# Swapping residues in a minibinder for dihydroneopterin aldolase

The target was 7,8-dihydroneopterin aldolase from Alphaproteobacteria.

Target sequence: MYRIFVRDLVLFVEVGVYESEKNRQQRIRLNIELDCEDTIAAAQDRIRGVVCYFSVVERIRAMLAEGHINLIETVADRAALLCLEDTRVHEARVTVEKLDVLDDAASVGVTVSRRR

Starting binder sequence: GVEEKKRRIAELREEILETIRLTGLPPERSAPFLQQLDYILDMAARELAGAKSEAEKEGYAQDAIEDQEYLLEQLELVYAAVERARQ

The predicted pose of the binder on its target:
Amino acid sequence: MYRIFVRDLVLFVEVGVYESEKNRQQRIRLNIELDCEDTIAAAQDRIRGVVCYFSVVERIRAMLAEGHINLIETVADRAALLCLEDTRVHEARVTVEKLDVLDDAASVGVTVSRRR
Amino acid sequence: GVEEKKRRIAELREEILETIRLTGLPPERSAPFLQQLDYILDMAARELAGAKSEAEKEGYAQDAIEDQEYLLEQLELVYAAVERARQ
Repeated sequence: MYRIFVRDLVLFVEVGVYESEKNRQQRIRLNIELDCEDTIAAAQDRIRGVVCYFSVVERIRAMLAEGHINLIETVADRAALLCLEDTRVHEARVTVEKLDVLDDAASVGVTVSRRR
Repeated sequence: GVEEKKRRIAELREEILETIRLTGLPPERSAPFLQQLDYILDMAARELAGAKSEAEKEGYAQDAIEDQEYLLEQLELVYAAVERARQ
């Protein structure tokens, strides 16, 4: 197994259950860790041998653009399952944080892990 | 043969470019995929030019096909996600 990661991806998305959170975007931060089938030697230094993190990020952006999501737990769950669509990904761990919720905390967040 | 694989490489290039266009990604977000395609094709051209046998040429062309098929698969996942968002 090898691990791909995306650290501190900041996105502006519609999320949250409260009326003050509807019809506006807020900053969230994602941290993504993917445990992938070890194809590195078989790949022979070619891109086809590894999971494409550009594809992962763009698919997550698209999913979050579908509309308002109430729970960051749902964001993390859907992002993790989306990463598993690449059959070489065995486990996806996604941490989602709201950055602007509490004045005296850097963030509040959730981590979700999904495996095949 | 080699010539059949070269035709497949050209077909895949056009398919990849069309899929990138269909995603509608802004230039800064589509650039990594275009750079990956350029890298694949440049490597293939360099390897084919240096090949010492028909067997080597065929192997290098097959590598380029498989690299492009991988890139296309990744782009189709992006396209499917973008299309879901448009609904």

All structures and outcomes here were predicted by computer rather than measured, and real binding may differ.

Step 1. The binder's Glu66, on helix 3, lay against the target's Arg48 and formed a salt bridge with it. The swap under test was Glu66Gln, and the resulting binder was predicted to be about as tight as the starting design. Glutamine stayed against Arg48 and made a hydrogen bond instead, which suggested that a negative charge was optional here. The swap was not kept.

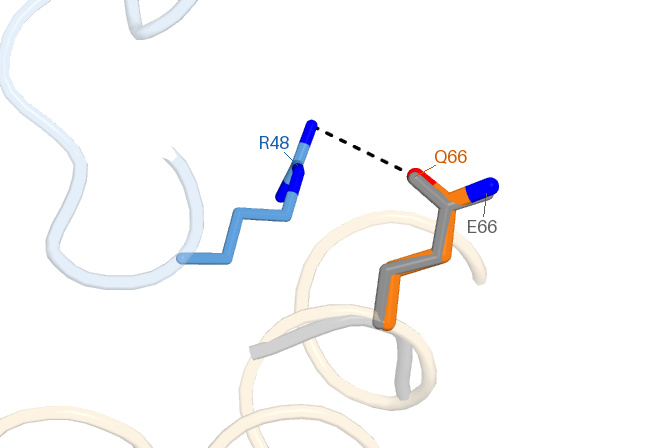
Glu66Gln beside the target's Arg48, with the old side chain in gray, the new one in orange and the target in blue. These views use one predicted model apiece and draw its polar contacts as dashes; the discussion ignores those that don't recur across predictions.

Step 2. Tyr39Phe/Glu76Gly changed a helix 2 tyrosine that rested on the target's Ile47 and a helix 3 glutamate with no lasting target contact. Predicted binding was preserved, and the starting design stayed in place. Neither new residue held a steady contact, so the touch between position 39 and Ile47 seemed dispensable in this design.

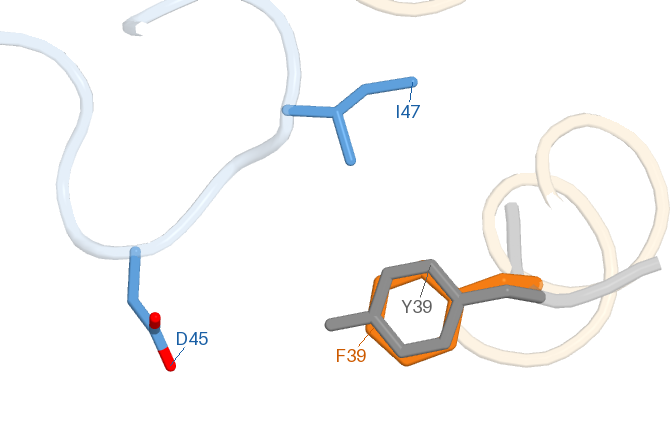
Tyr39Phe with the target's Asp45 and Ile47.

Step 3. Ala85Leu enlarged a residue near the end of helix 3 that sat against the target's Glu66. The swap left the modelled strength of the interaction about the same and was set aside. Leucine also reached the target's Ala65. Elsewhere, the binder's Met43 met the target's Arg46 and its Tyr70 added contacts with Cys52 and Arg88, while its Gln36 left Ile47. The extra contacts apparently brought no net benefit.

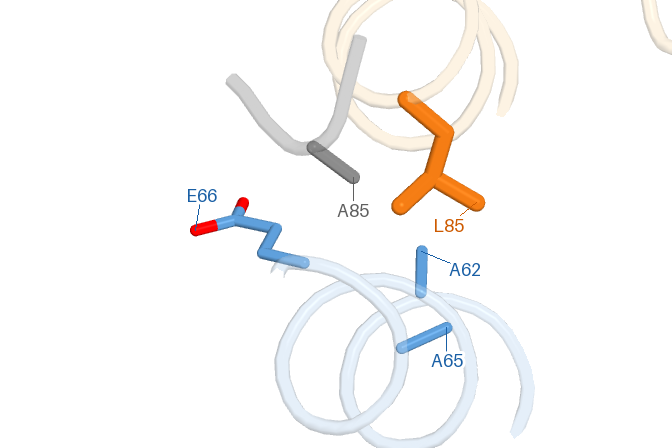
Ala85Leu with the target's Ala62, Ala65 and Glu66.

Step 4. The binder's Met43, on helix 2, only grazed the target's Arg46. Met43Ile was evaluated, and the result was expected to bind about as tightly as the starting design, which remained the best design so far. Isoleucine grazed Arg46 too, so exchanging one hydrophobic side chain for another probably changed little for the target.

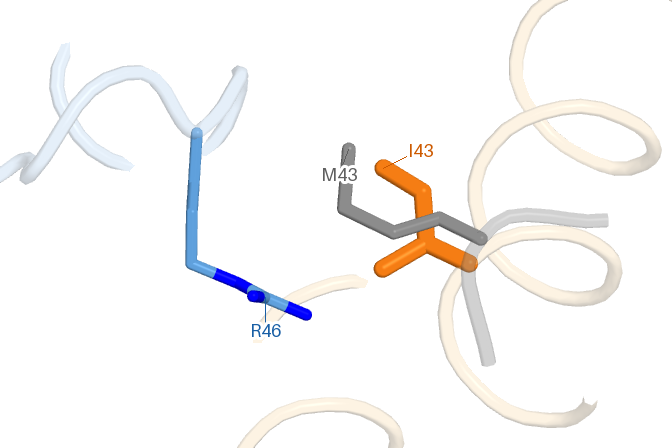
Met43Ile beside the target's Arg46.

Step 5. Tyr70Ala/Gln74Asn shortened two helix 3 residues. Tyr70 had nestled among the target's Ile47, Arg48 and Arg88 and hydrogen-bonded to the backbone of Val50 and Cys52, while Gln74 had touched Cys52 and bonded to Ser55. Computed binding held at about the same level, and the pair was not adopted. Ala70 touched only Arg48, whereas Asn74 stayed against Cys52 and Ser55 and gained a hydrogen bond to Arg88. That bond may have offset some of the loss, but the contacts did not fully explain why removing the ring cost so little.

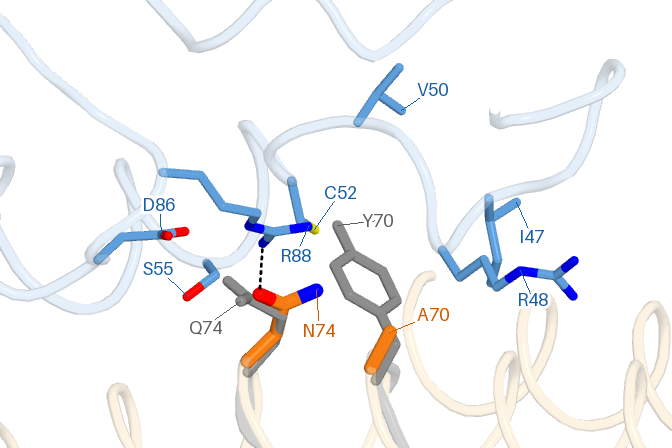
Tyr70Ala/Gln74Asn among the target's Ile47, Arg48, Val50, Cys52, Ser55, Asp86 and Arg88.

Step 6. Arg29Tyr/Arg84Asp replaced two binder arginines. Arg29, on helix 2, formed a salt bridge with the target's Glu58 while sitting near the like charge of Arg61, and Arg84, on helix 3, brushed the target's Glu66 and Glu85. The pair weakened the predicted interaction and was dropped. Tyr29 lay against Glu58 and hydrogen-bonded to Arg61, Asp84 had no stable partner, and the binder's Tyr70 slipped off Arg88. Losing the salt bridge or bringing an acid near the target's glutamates could each have been responsible.

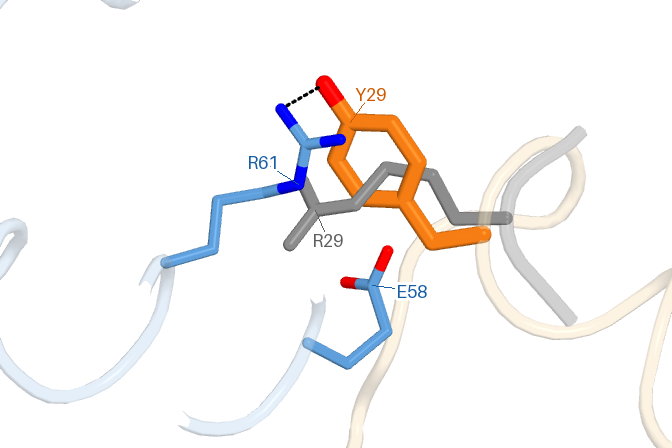
Arg29Tyr with the target's Glu58 and Arg61.

Step 7. On helix 2, the binder's Gln36 leaned on the target's Ile47. Gln36Val was tried, and it gave a binder of much the same predicted affinity, so it was not carried forward. Valine hardly reached Ile47, and the binder's Tyr39 lost that residue as its Met43 settled against the target's Arg46. A hydrophobic side chain seemed acceptable here, though valine was perhaps too short to add anything.

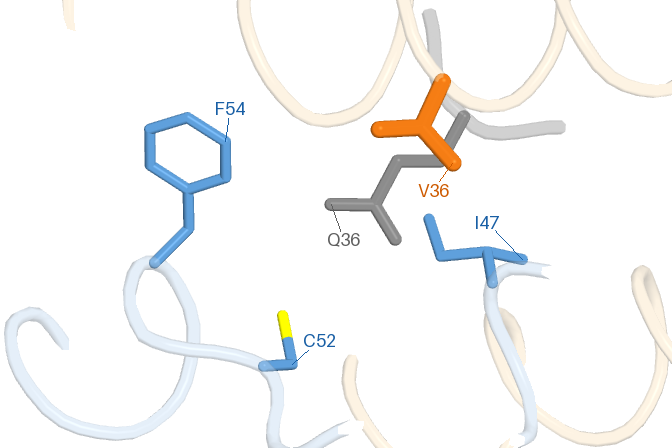
Gln36Val with the target's Ile47, Cys52 and Phe54.

Step 8. Ala85Lys put a positive charge where the binder's alanine had touched the target's Glu66. Modelled binding was impaired, and alanine stayed. Lysine lay against the target's Ala65 and Glu66, just as leucine had, but formed no salt bridge. The contacts did not explain the difference, although partly shielding a charge from water without pairing it may have carried a cost.

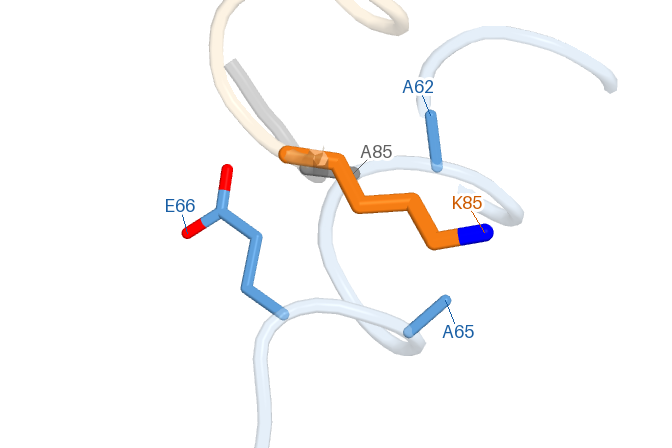
Ala85Lys with the target's Ala62, Ala65 and Glu66.

Step 9. Pro32Gly/Tyr70His changed the helix 2 proline resting on the target's Phe54 and the tyrosine bonded to the backbone of the target's Val50 and Cys52. Together they left the expected affinity roughly unchanged and were not retained. Gly32 only skimmed Phe54, but His70 hydrogen-bonded to Arg88 and to the backbone of Ile47, Arg48 and Val50. The binder's Gln74 traded a bond to Ser55 for one to the Cys52 backbone, its Leu77 reached Asp86, and its Ala85 left the target's Glu66. Histidine's polar ring plausibly offered another way to hold the same loop.

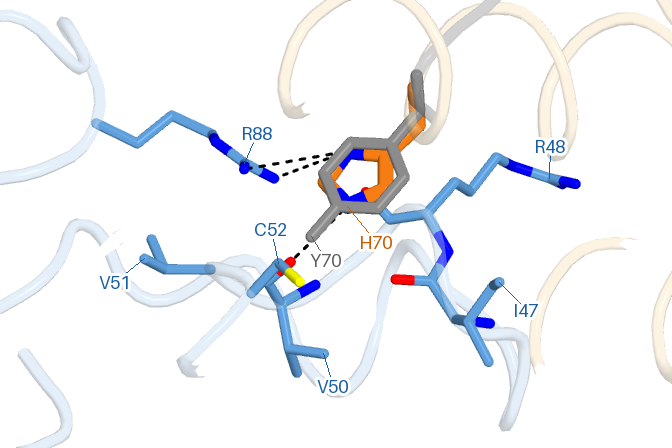
Tyr70His with the target's Ile47, Arg48, Val50, Val51, Cys52 and Arg88.

Step 10. Gln36Trp placed a large aromatic side chain where the binder's glutamine met the target's Ile47. The resulting binder was predicted to be looser than the starting design and was discarded. Tryptophan still touched Ile47, but the binder's Tyr70 no longer did. The rigid double ring may have crowded a surface that several binder residues shared.

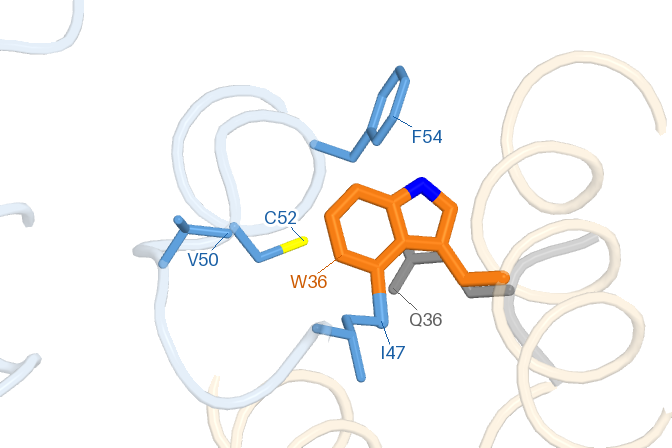
Gln36Trp with the target's Ile47, Val50, Cys52 and Phe54.

Step 11. Gln36Met/Glu66Leu made two binder positions hydrophobic, replacing the glutamine on the target's Ile47 and the glutamate paired with its Arg48. Predicted binding improved, and this became the best design so far. Met36 reached both Ile47 and Cys52, while Leu66 lay along Arg48 without the salt bridge. The binder's Tyr70 now rested on Cys52 instead of Arg88, and its Gln74 lost a backbone hydrogen bond with Ser55. Methionine, longer than valine and more pliable than tryptophan, may have suited this nonpolar patch, but the step could not separate the two swaps.

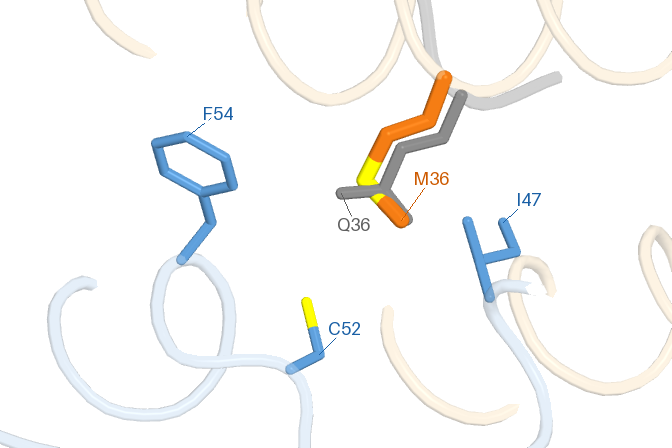
Gln36Met with the target's Ile47, Cys52 and Phe54.

Step 12. Tyr70Lys was made in that new design, where the tyrosine lay against the target's Ile47, Arg48 and Cys52 and bonded to the backbone of Val50 and Cys52. The swap greatly weakened the computed interaction and was rejected. The binder could no longer be placed reliably on the target, so there were no new contacts to read. One plausible cause was losing the ring while adding a positive charge near the target's Arg48 and Arg88.

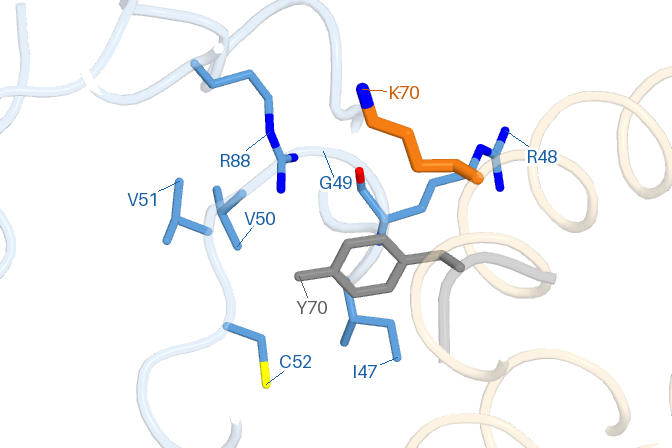
Tyr70Lys laid onto the earlier design's pose, with the target's Ile47 through Cys52 and Arg88.

Step 13. On helix 3, the binder's Leu66 touched the target's Arg48, and its Val78 sat against Ser55 and Glu58. Leu66Phe/Val78Asn was put to the test, and the outcome was a far looser predicted binder than the best design so far. No trustworthy bound arrangement emerged, and neither swap was kept. Asparagine is polar and a poor helix former, so it may have unsettled the contact with the target's helix, but phenylalanine's bulk could also have contributed.

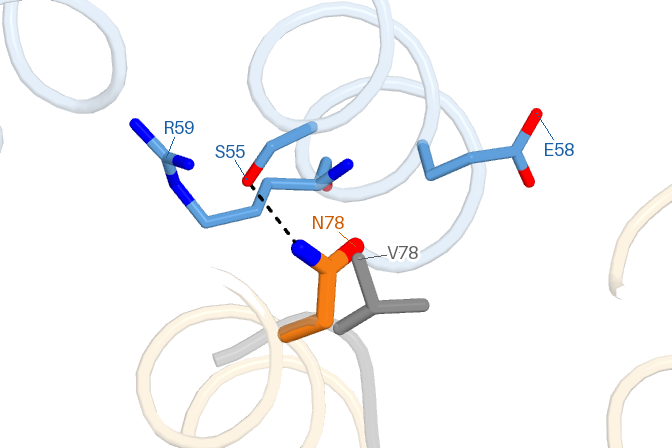
Val78Asn with the target's Ser55, Glu58 and Arg59.

Step 14. Tyr70Phe/Leu77Ile removed the hydroxyl from the tyrosine bonded to the target's loop and reshaped a helix 3 leucine lying on the target's Arg59. Binding was predicted to suffer, so both swaps were left behind. Phe70 still touched Ile47, Arg48 and Cys52, and Ile77 still touched Arg59, but the hydrogen bonds to the Val50 and Cys52 backbone were gone. A ring that covered those backbone groups without bonding to them might cost more than alanine, which would leave room for water. Isoleucine's branching could also have strained the helix.

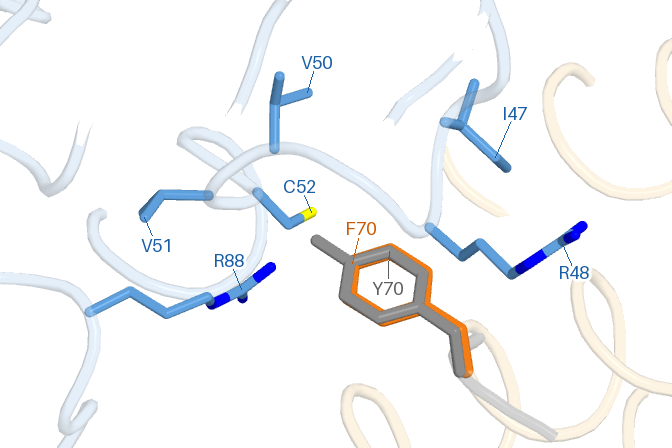
Tyr70Phe with the target's Ile47, Arg48, Val50, Val51, Cys52 and Arg88.

Step 15. Leu66Glu/Glu76Gly returned the leucine on the target's Arg48 to glutamate and again removed a side chain with no steady target partner. The pair made little difference to modelled affinity, so the best design so far kept Leu66 and Glu76. The salt bridge to Arg48 came back, and the binder's Tyr70 gained a hydrogen bond to Arg88. Position 66 again looked tolerant, which pointed to Met36 as the likelier source of the gain in step 11, although the accompanying glycine left some doubt.

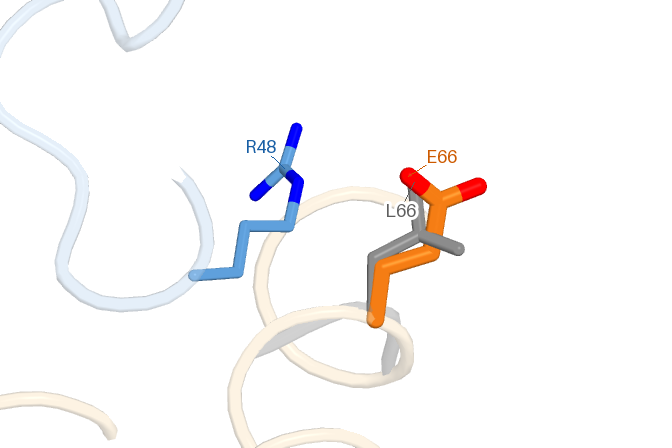
Leu66Glu beside the target's Arg48.

Step 16. Met43Arg put a long, charged side chain where the binder's methionine had only brushed the target's Arg46. The resulting binder was predicted to be tighter and took over as the best design so far. Arg43 lay against Arg46 and hydrogen-bonded to the backbone of the target's Gln44 and Asp45. The binder's Tyr39 also bonded to the Asp45 backbone, and its Tyr70 to Arg88. Arginine can donate side-chain hydrogen bonds that methionine and isoleucine cannot, and these probably outweighed the repulsion from Arg46.

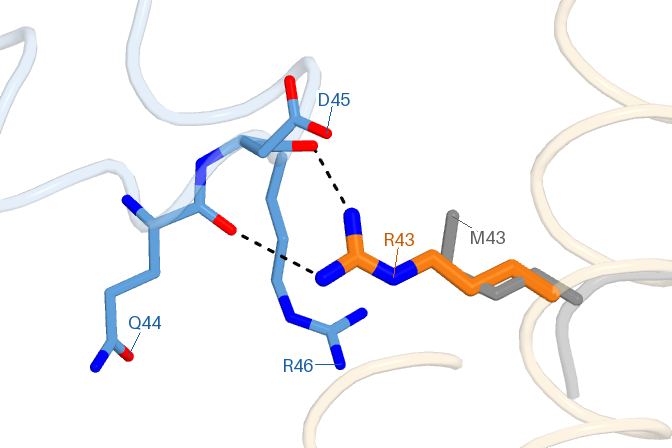
Met43Arg with the target's Gln44, Asp45 and Arg46.

Step 17. Leu66Phe/Tyr70Gln changed the leucine on the target's Arg48 and the tyrosine that touched Ile47, Arg48 and Cys52 while bonding to the loop backbone and Arg88. Expected binding was severely impaired, and the pair was dropped. Both new residues touched only Arg48. The binder's Tyr39 lost its bond to Asp45, its Arg84 lost a salt bridge to the target's Glu66, and its Ala85 left Ala62, although its Gln74 and Val78 gained contacts. Losing the tyrosine's network was a plausible cause, but smaller residues had been tolerated there in the starting design, and Phe66 had also featured in the steep fall of step 13.

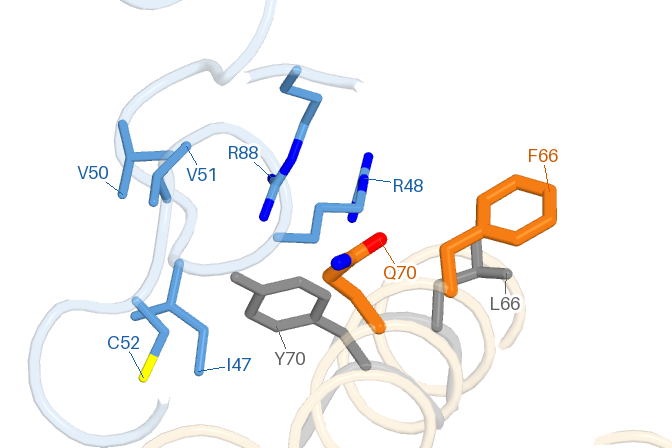
Leu66Phe/Tyr70Gln with the target's Ile47, Arg48, Val50, Val51, Cys52 and Arg88.

The best design overall came from step 16 and carried Gln36Met/Met43Arg/Glu66Leu. It was predicted to bind far better than the starting design, and its interface was modelled with confidence.

Final binder sequence: GVEEKKRRIAELREEILETIRLTGLPPERSAPFLQMLDYILDRAARELAGAKSEAEKEGYAQDAILDQEYLLEQLELVYAAVERARQ

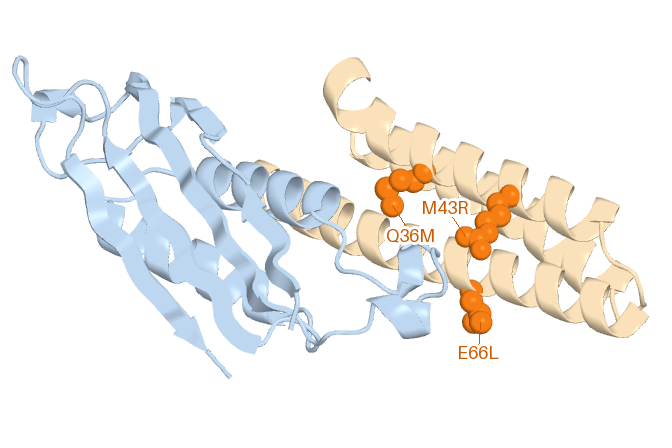
The whole final complex, with the target in pale blue, the binder in pale orange and the side chains that differ from the start as orange spheres.

The predictions favored a binder that held the target's loop from Gln44 to Cys52 with both helix 2 and helix 3. At binder position 43 they favored an arginine able to hydrogen-bond to the loop's backbone. At position 36 they appeared to favor a flexible hydrophobic residue, with methionine spanning Ile47 and Cys52. At position 70 the safest choice was tyrosine, which combined a ring with hydrogen bonds. Alanine and histidine were tolerated there in paired swaps on the starting design, but every later variant that replaced the tyrosine had weaker predicted binding. Position 66 accepted glutamate, glutamine or leucine against the target's Arg48.

Around these positions, the binder's acidic Glu47, Asp63 and Asp67 paired with the target's Arg46, and the latter two with Arg48 as well. Its hydrophobic Ile40 covered Ile47, while its Phe33 lay on the target's helix at Phe54, Ser55 and Glu58. None of those binder residues was varied, so their value was inferred from the structure alone. The binder's Leu77 and Val78 added nonpolar contact along that helix, and its Arg29 and Arg84 formed salt bridges with the target's Glu58 and Glu66.

The predictions argued against tryptophan at binder position 36 and lysine at 70 or 85. With less certainty, because the swaps came in pairs, they also disfavored phenylalanine at 66, phenylalanine or glutamine at 70, isoleucine at 77, asparagine at 78 and replacing the arginines at 29 and 84. Nearby charge alone was a poor guide, since a lysine beside a target glutamate lowered predicted affinity while an arginine that found backbone partners beside a target arginine raised it.